# Residue replacements in a minibinder against a YopX domain protein

The target was a YopX domain-containing protein from Bacillaceae. Its site combined an acidic stretch of helix and loop with neighbouring strands bearing aromatic and aliphatic side chains.

Target sequence: MVSNEFYAWDEELNKMYNGDEIEERDDLDAWLSYGTLAIYRIDEGEYTQLDPLKVIYKDTKHKSWLVEGDVLTSNRYPYQDEGKYNYHGVVEWDEEYGAFVLVKCCVDKDKAGISDGMADLLGELDLTEFEVLGNSFENPALLKSEGTINER

Starting binder sequence: SLSKEEINQRIDELRAGLNPVRVVKMAQFDRTSSPVVKKAILFEFAAFKAQVNSPIRALKAERDAQ

The two are predicted to dock like this:
Amino acid sequence: MVSNEFYAWDEELNKMYNGDEIEERDDLDAWLSYGTLAIYRIDEGEYTQLDPLKVIYKDTKHKSWLVEGDVLTSNRYPYQDEGKYNYHGVVEWDEEYGAFVLVKCCVDKDKAGISDGMADLLGELDLTEFEVLGNSFENPALLKSEGTINER
Amino acid sequence: SLSKEEINQRIDELRAGLNPVRVVKMAQFDRTSSPVVKKAILFEFAAFKAQVNSPIRALKAERDAQ
């Protein structure tokens, strides 16, 4: 089953659907429209186009796949020496490189050199020590500095 | 009664029946610029998908009860 090759984000309802849900629900479907993936939700009186999110097969600490928009963390090398800062990176497609990258979104942007260093190429990282905290769609608070995130 | 393997095969056969209809509806959807017609095409396919999914849900319940 190829249902796990993409997820869908429903901006109107703030809901994430995986490929199994898209296949199994009567009110969802996906197909290729002129070679581009098109995903729709049908409700009474209207339809809504959903945002497709790519699945990337890459090993992390707890699972062997990522989804576009996933927020990863590490307390170790290379992004946070000796536990001083928590690294948060969001999985994004970089049009210039034609590749997926981790874009740093941690608390101290100036110390991370993000304005010059940009994002790290996903294919060049060993993510086996990284954990998925959530994603930028369901969990936008993960994109804020740790000093502005509410406790617990 | 059907085995879990036979149930899974019947589920796969029912799901495979969606694809020919999906291809036709997708082509119709892409050919029209009318929002009203696009909506009707999606609604018609959703109704058909519901008809296919109903027996699939029953088969899954039978399989999972074993």

The 66-residue binder approached the site with two helices. Helix 1 lay mainly against target W31 to Y34, while helix 2 ran from target Y47 toward the acidic residues E23, E24, D26 and D29. All structures and binding changes described here came from computational prediction, not from experiment. Each mutant was built from, and compared with, the best design so far, initially the starting binder.

## 1. Positions 49 and 50

The first mutant combined K to W at position 49 with A to Y at position 50, both in helix 2. Binder K49 had hydrogen-bonded to the target backbone at I22, E23, R25 and L28 and formed a salt bridge with target D29; A50 had touched target D26.

The pair was predicted to weaken binding greatly and was discarded. No reliable complex emerged. Tryptophan cannot reproduce lysine's charged hydrogen-bonding tip, a likely cause, although the bulky tyrosine may have contributed.

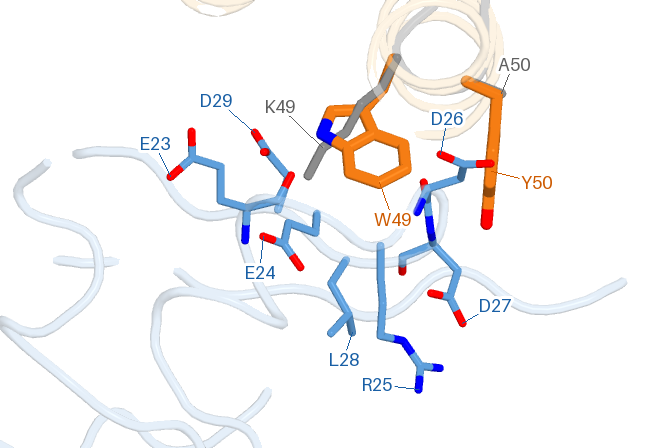
K to W at position 49 and A to Y at position 50, laid onto the earlier pose near target E23 to D29, with old side chains gray, new ones orange and target residues blue. Each close-up shows one of several predicted models, with close polar atoms joined by dashes; only those that persist from model to model count as bonds in the text.

## 2. Position 57

The replacement was R to N at position 57, in helix 2. The arginine had formed a salt bridge with target D26 and a hydrogen bond to the backbone of target E24.

This mutant was predicted to bind more weakly and was dropped. Asparagine made no lasting contact with the target, probably because it lacked both the reach and the charge to engage the acidic loop.

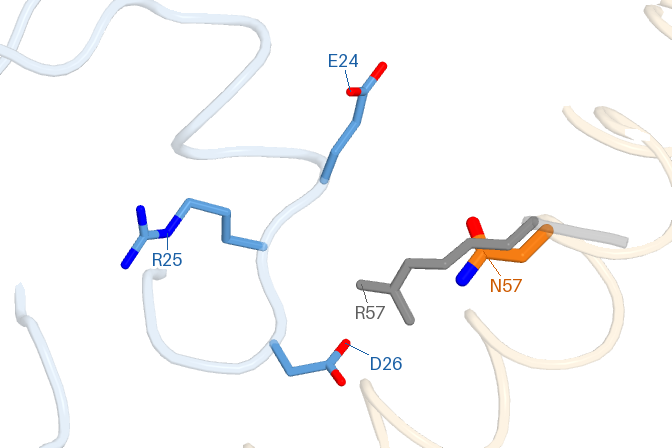
R to N at position 57, beside target E24, R25 and D26.

## 3. Positions 30 and 39

D to A at position 30 accompanied K to Q at position 39. In helix 1, D30 had rested against target S33 and Y34, hydrogen-bonding to S33 and, through a backbone interaction, to Y34. In helix 2, K39 had lain along target G45, E46 and Y47, hydrogen-bonding to the G45 backbone.

Binding was predicted to weaken sharply, and neither replacement was kept. The binder could not be placed with confidence. Loss of either polar anchor could have been responsible.

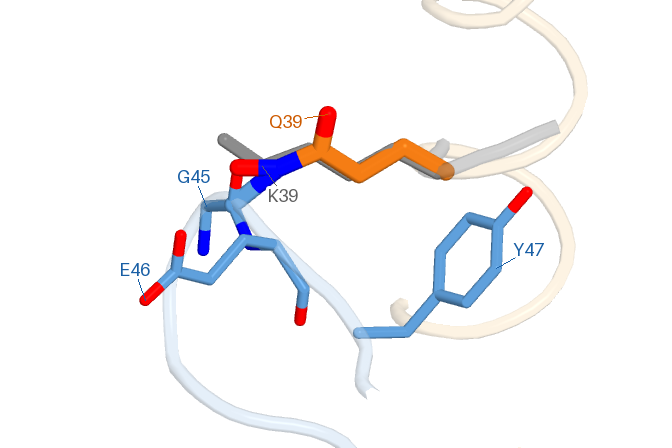
K to Q at position 39, beside target G45, E46 and Y47.

## 4. Positions 53 and 57

This mutant carried N to S at position 53 and R to Y at position 57. Both original helix 2 residues had engaged target D26 and the backbone of target E24.

The combination was predicted to be strongly deleterious and was set aside. Its bound position was uncertain. A shorter side chain at 53 and an uncharged one at 57 may together have released the acidic loop.

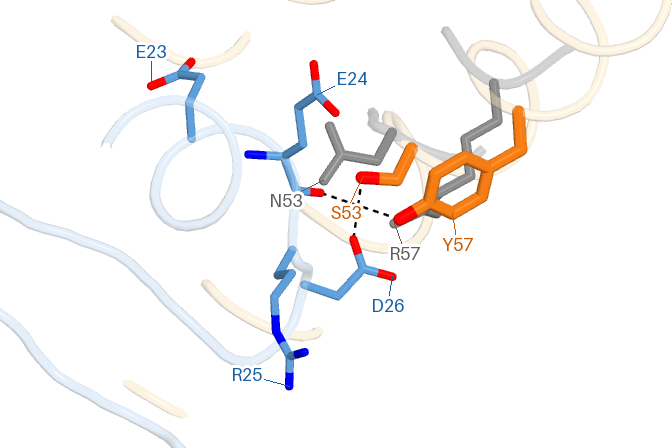
N to S at position 53 and R to Y at position 57, near target E23 to D26.

## 5. Position 30

D to M at position 30 replaced the aspartate that had hydrogen-bonded with target S33 and Y34.

The mutant was predicted to bind far more weakly and was not retained. It yielded no dependable binding geometry. Methionine, like the alanine in mutant 3, lacks a carboxylate, suggesting that this edge of the site needed a good hydrogen-bond acceptor.

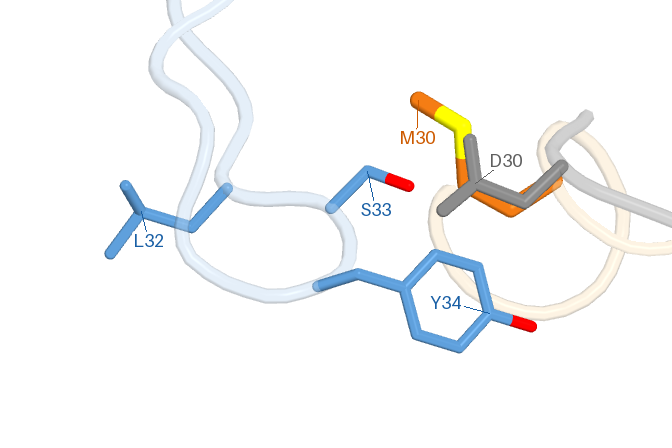
D to M at position 30, beside target L32, S33 and Y34.

## 6. Positions 29 and 57

F to L at position 29 was paired with R to L at position 57. Binder F29, in helix 1, had nestled against target W31 and Y40, while R57 had held target D26 and E24.

Together they were predicted to weaken binding severely, and the starting design stayed. No convincing arrangement was found. Losing the charge at 57 probably mattered, as in mutant 2, but the cost of losing the ring at 29 was not isolated.

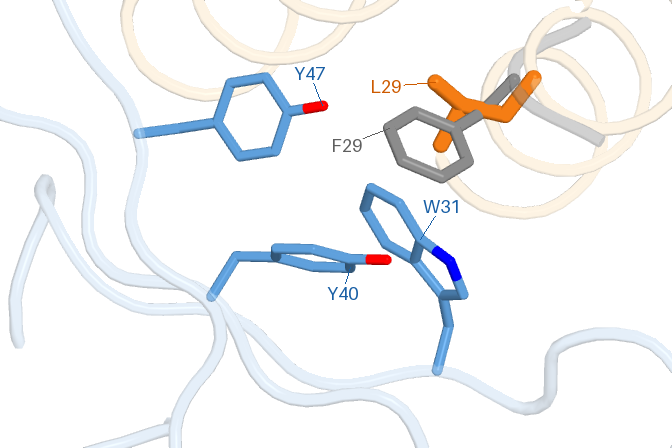
F to L at position 29, laid onto the earlier pose beside target W31, Y40 and Y47.

## 7. Position 22

The replacement was R to S at position 22, in helix 1. Binder R22 had leaned against target W31 and D29, forming a salt bridge with the latter.

Serine was predicted to be highly deleterious and was rejected. The model did not settle on a complex. Arginine can both cover an indole ring and pair with a carboxylate, and serine was probably too small for either role.

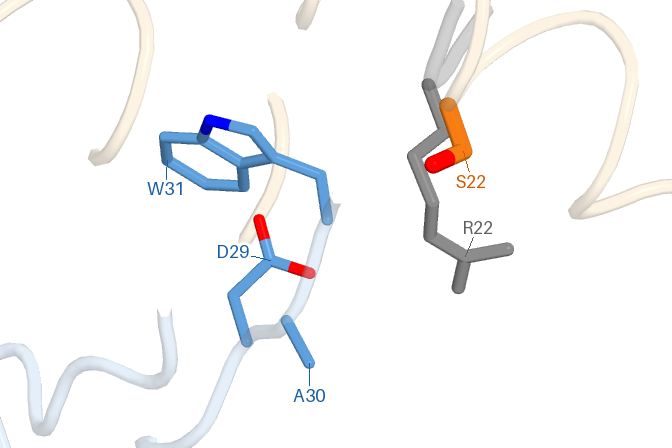
R to S at position 22, beside target D29, A30 and W31.

## 8. Position 45

F to R at position 45 replaced a helix 2 ring that had rested against target D29.

Much weaker binding was predicted, so phenylalanine stayed. The mutant had no trustworthy bound structure. Although a positive charge might seem suited to an aspartate, binder R22 and K49 already paired with it, and another may have crowded them while removing useful nonpolar surface.

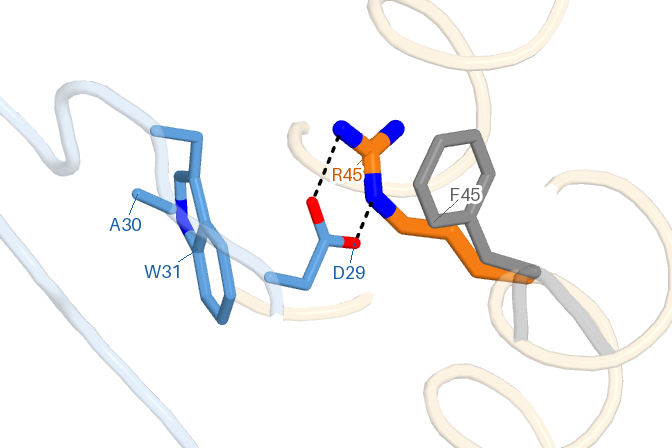
F to R at position 45, beside target D29, A30 and W31.

## 9. Position 46

The replacement was A to F at position 46, in helix 2. The alanine had only grazed target D26 and I42.

Phenylalanine was predicted to strengthen binding, and this mutant became the best design so far. The ring contacted target D26, D27, L28, D29 and I42. It probably filled space that alanine had left empty between the acidic loop and the strands.

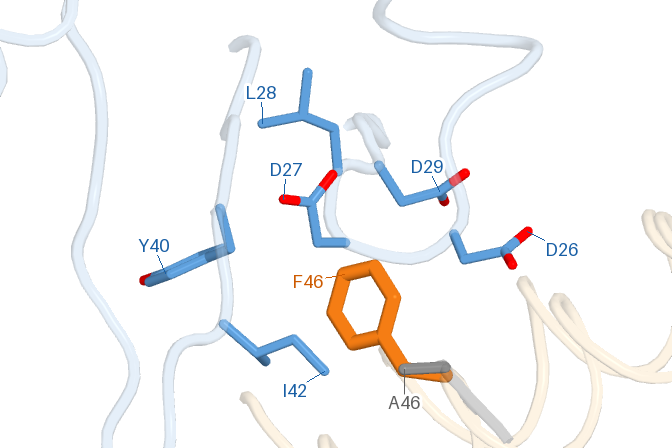
A to F at position 46, among target D26 to D29, Y40 and I42.

## 10. Position 57

R to K at position 57 was made in the design carrying F46, where the arginine's only steady contact had been its salt bridge with target D26.

The replacement was predicted to be roughly neutral and was not adopted. Lysine kept the salt bridge, although binder R22 lost its close packing with target D29. Set against mutant 2, this suggested that either long, positive side chain could serve.

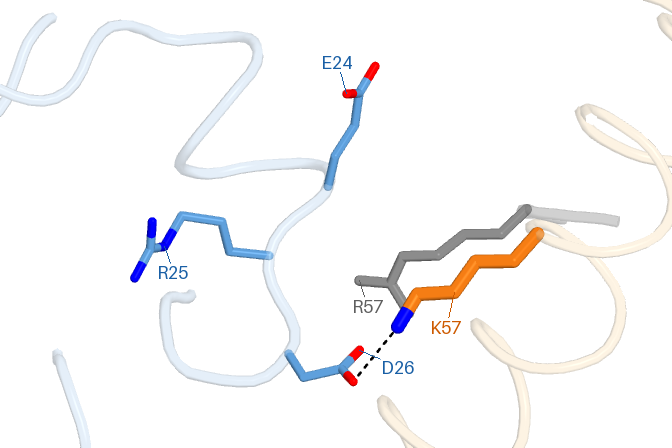
R to K at position 57, beside target E24, R25 and D26.

## 11. Position 53

N to H at position 53 replaced the asparagine that had hydrogen-bonded to target D26 and the backbone of target E24.

Histidine was predicted to weaken binding and was not kept. It preserved those bonds, added one to the backbone of target E23 and pressed against E24. The contacts therefore did not explain the decline.

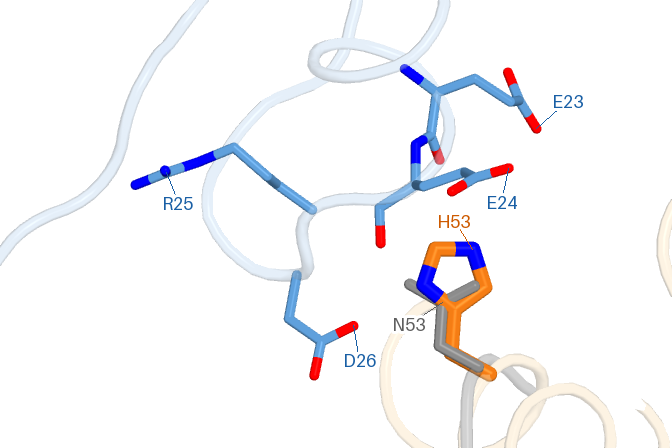
N to H at position 53, near target E23 to D26.

## 12. Position 50

The replacement was A to F at position 50, where the alanine had touched target D26.

This mutant was predicted to bind more weakly, and alanine stayed. The ring still reached only D26. Elsewhere, binder K38 gained contact with target Y47, but binder K39 and F43 lost interactions with target G45, and binder L42 parted from target Y40. The added bulk may have shifted helix 2.

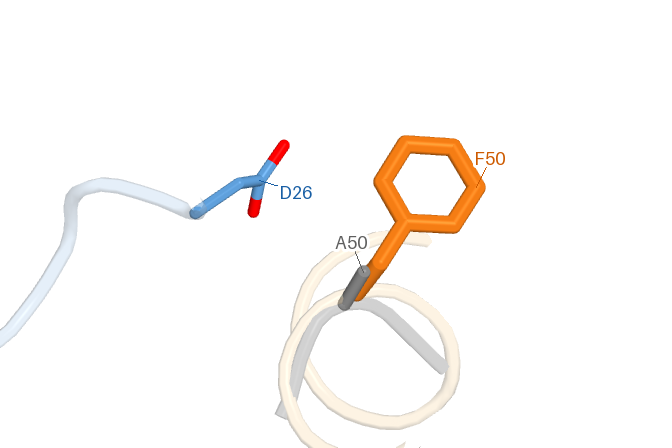
A to F at position 50, beside target D26.

## 13. Positions 49 and 53

K to R at position 49 accompanied N to Q at position 53. The lysine had bound target D29 and the backbone at I22, E23, R25 and L28; the asparagine had bound target E24 and D26.

Though chemically conservative, the pair was predicted to weaken binding greatly and was discarded. Arginine retained the lysine's interactions, whereas glutamine bonded only to the backbone of target E23. Binder R15 lost its salt bridge with target E24, and A50 its contact with target D26. The longer side chains may have fitted the loop poorly, but neither was tested alone.

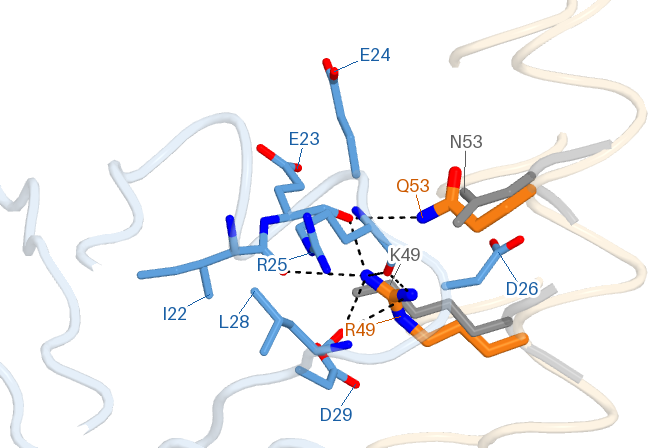
K to R at position 49 and N to Q at position 53, near target I22 to D26, L28 and D29.

## 14. Positions 46 and 50

This mutant combined F to N at position 46 with A to T at position 50. Binder F46 had covered target D26 to D29 and I42, and A50 had touched target D26.

It was predicted to bind far more weakly and was abandoned. Its placement on the target was unresolved. Asparagine probably filled the space at 46 poorly, while branched threonine may have disturbed the helix.

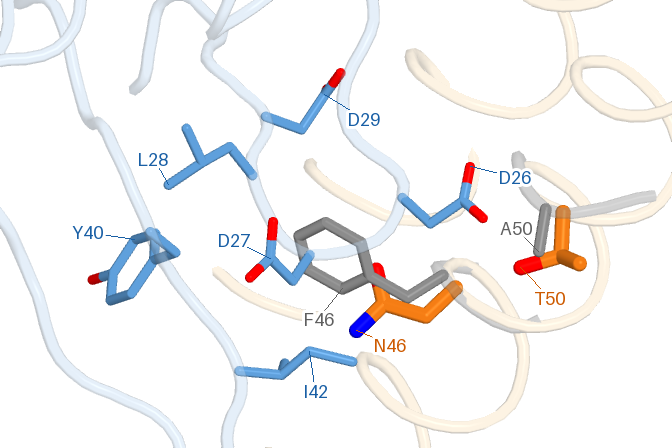
F to N at position 46 and A to T at position 50, laid onto the earlier pose near target D26 to D29, Y40 and I42.

## 15. Position 43

F to H at position 43 replaced a helix 2 ring that had lain against target I42, G45 and E46.

The change was predicted to be deleterious and was not carried forward. Histidine merely brushed target I42, and binder K39 lost its hydrogen bond to the backbone of target G45. The smaller, more polar ring apparently covered this turn less well.

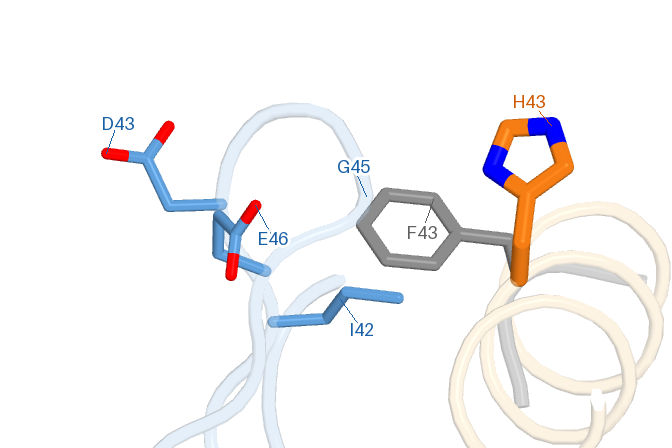
F to H at position 43, beside target I42, D43, G45 and E46.

## 16. Positions 26 and 36

M to A at position 26 was paired with V to E at position 36. Binder M26, in helix 1, had contacted target W31; V36, in helix 2, had made no persistent target contact.

The mutant was predicted to bind more tightly and became the best design so far. A26 still touched target W31, and E36 remained clear of the target. Binder R22 gained a hydrogen bond to the backbone of target A30 but lost packing with target D29, and binder A50 lost contact with target D26. Alanine may have let helix 1 sit closer, or glutamate may have suited an exposed helical position; their effects were not separated.

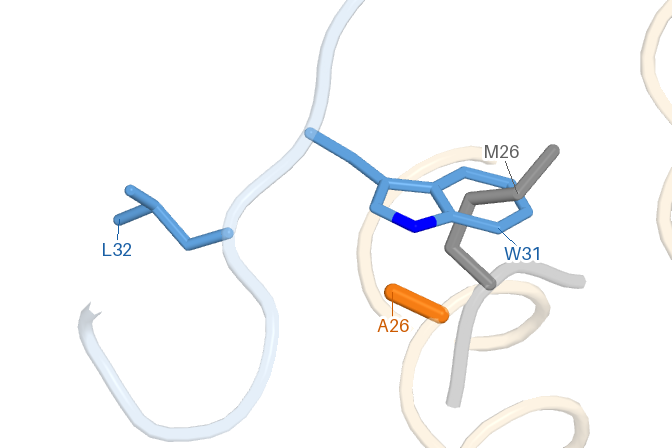
M to A at position 26, beside target W31 and L32.

## 17. Position 46

The replacement was F to M at position 46. The ring had spanned target D26 to D29, Y40 and I42.

Methionine was predicted to leave binding about unchanged, and phenylalanine was retained. M46 contacted target D27 to D29 and I42, but not D26 or Y40. Binder R15 gained a salt bridge with target E23, while binder L42 and A50 gained contact with target I42 and D26, respectively. Nonpolar bulk thus seemed more important than aromaticity.

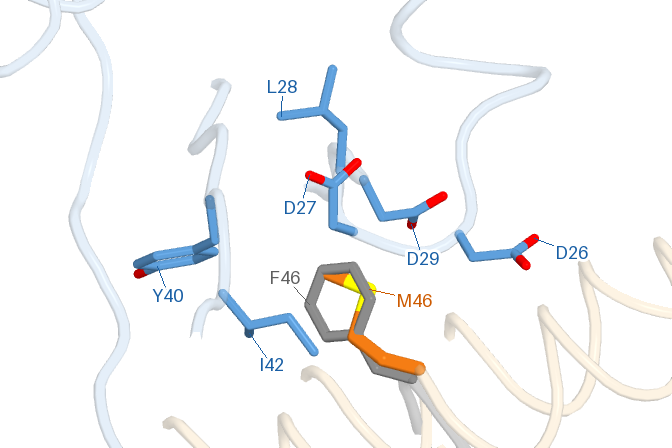
F to M at position 46, among target D26 to D29, Y40 and I42.

## The final design and what the predictions favored

Mutant 16 was the best overall, carrying M to A at position 26, V to E at position 36 and A to F at position 46. Its interface was modelled with confidence, and it was predicted to bind far more tightly than the starting design.

Final binder sequence: SLSKEEINQRIDELRAGLNPVRVVKAAQFDRTSSPEVKKAILFEFFAFKAQVNSPIRALKAERDAQ

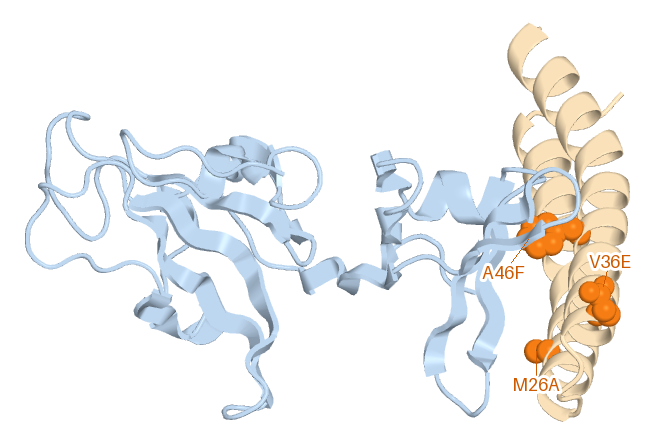
The final complex, with the target pale blue, the binder pale orange and side chains that differ from the start as orange spheres.

At the target's acidic stretch, the predictions favored binder R22 and K49 around target D29, asparagine at 53, and arginine or lysine at 57 facing target D26. Support for K49 came from its backbone hydrogen bonds and from double mutants only. Binder D30 was favored beside target S33 and Y34.

Across the strands, the predictions favored phenylalanine at binder positions 43 and 45 and a large nonpolar residue, phenylalanine or methionine, at 46. Binder F29 and L42 covered target W31, Y40 and Y47, and binder K39 held the adjacent turn, though none was varied alone. A26 and E36 were favored as a pair.

The predictions argued against short, neutral residues at 22 or 57, a nonpolar residue at 30, arginine at 45, histidine at 43 or 53, and a bulky ring at 50. They favored filling the space at 46 while leaving the surrounding polar network intact.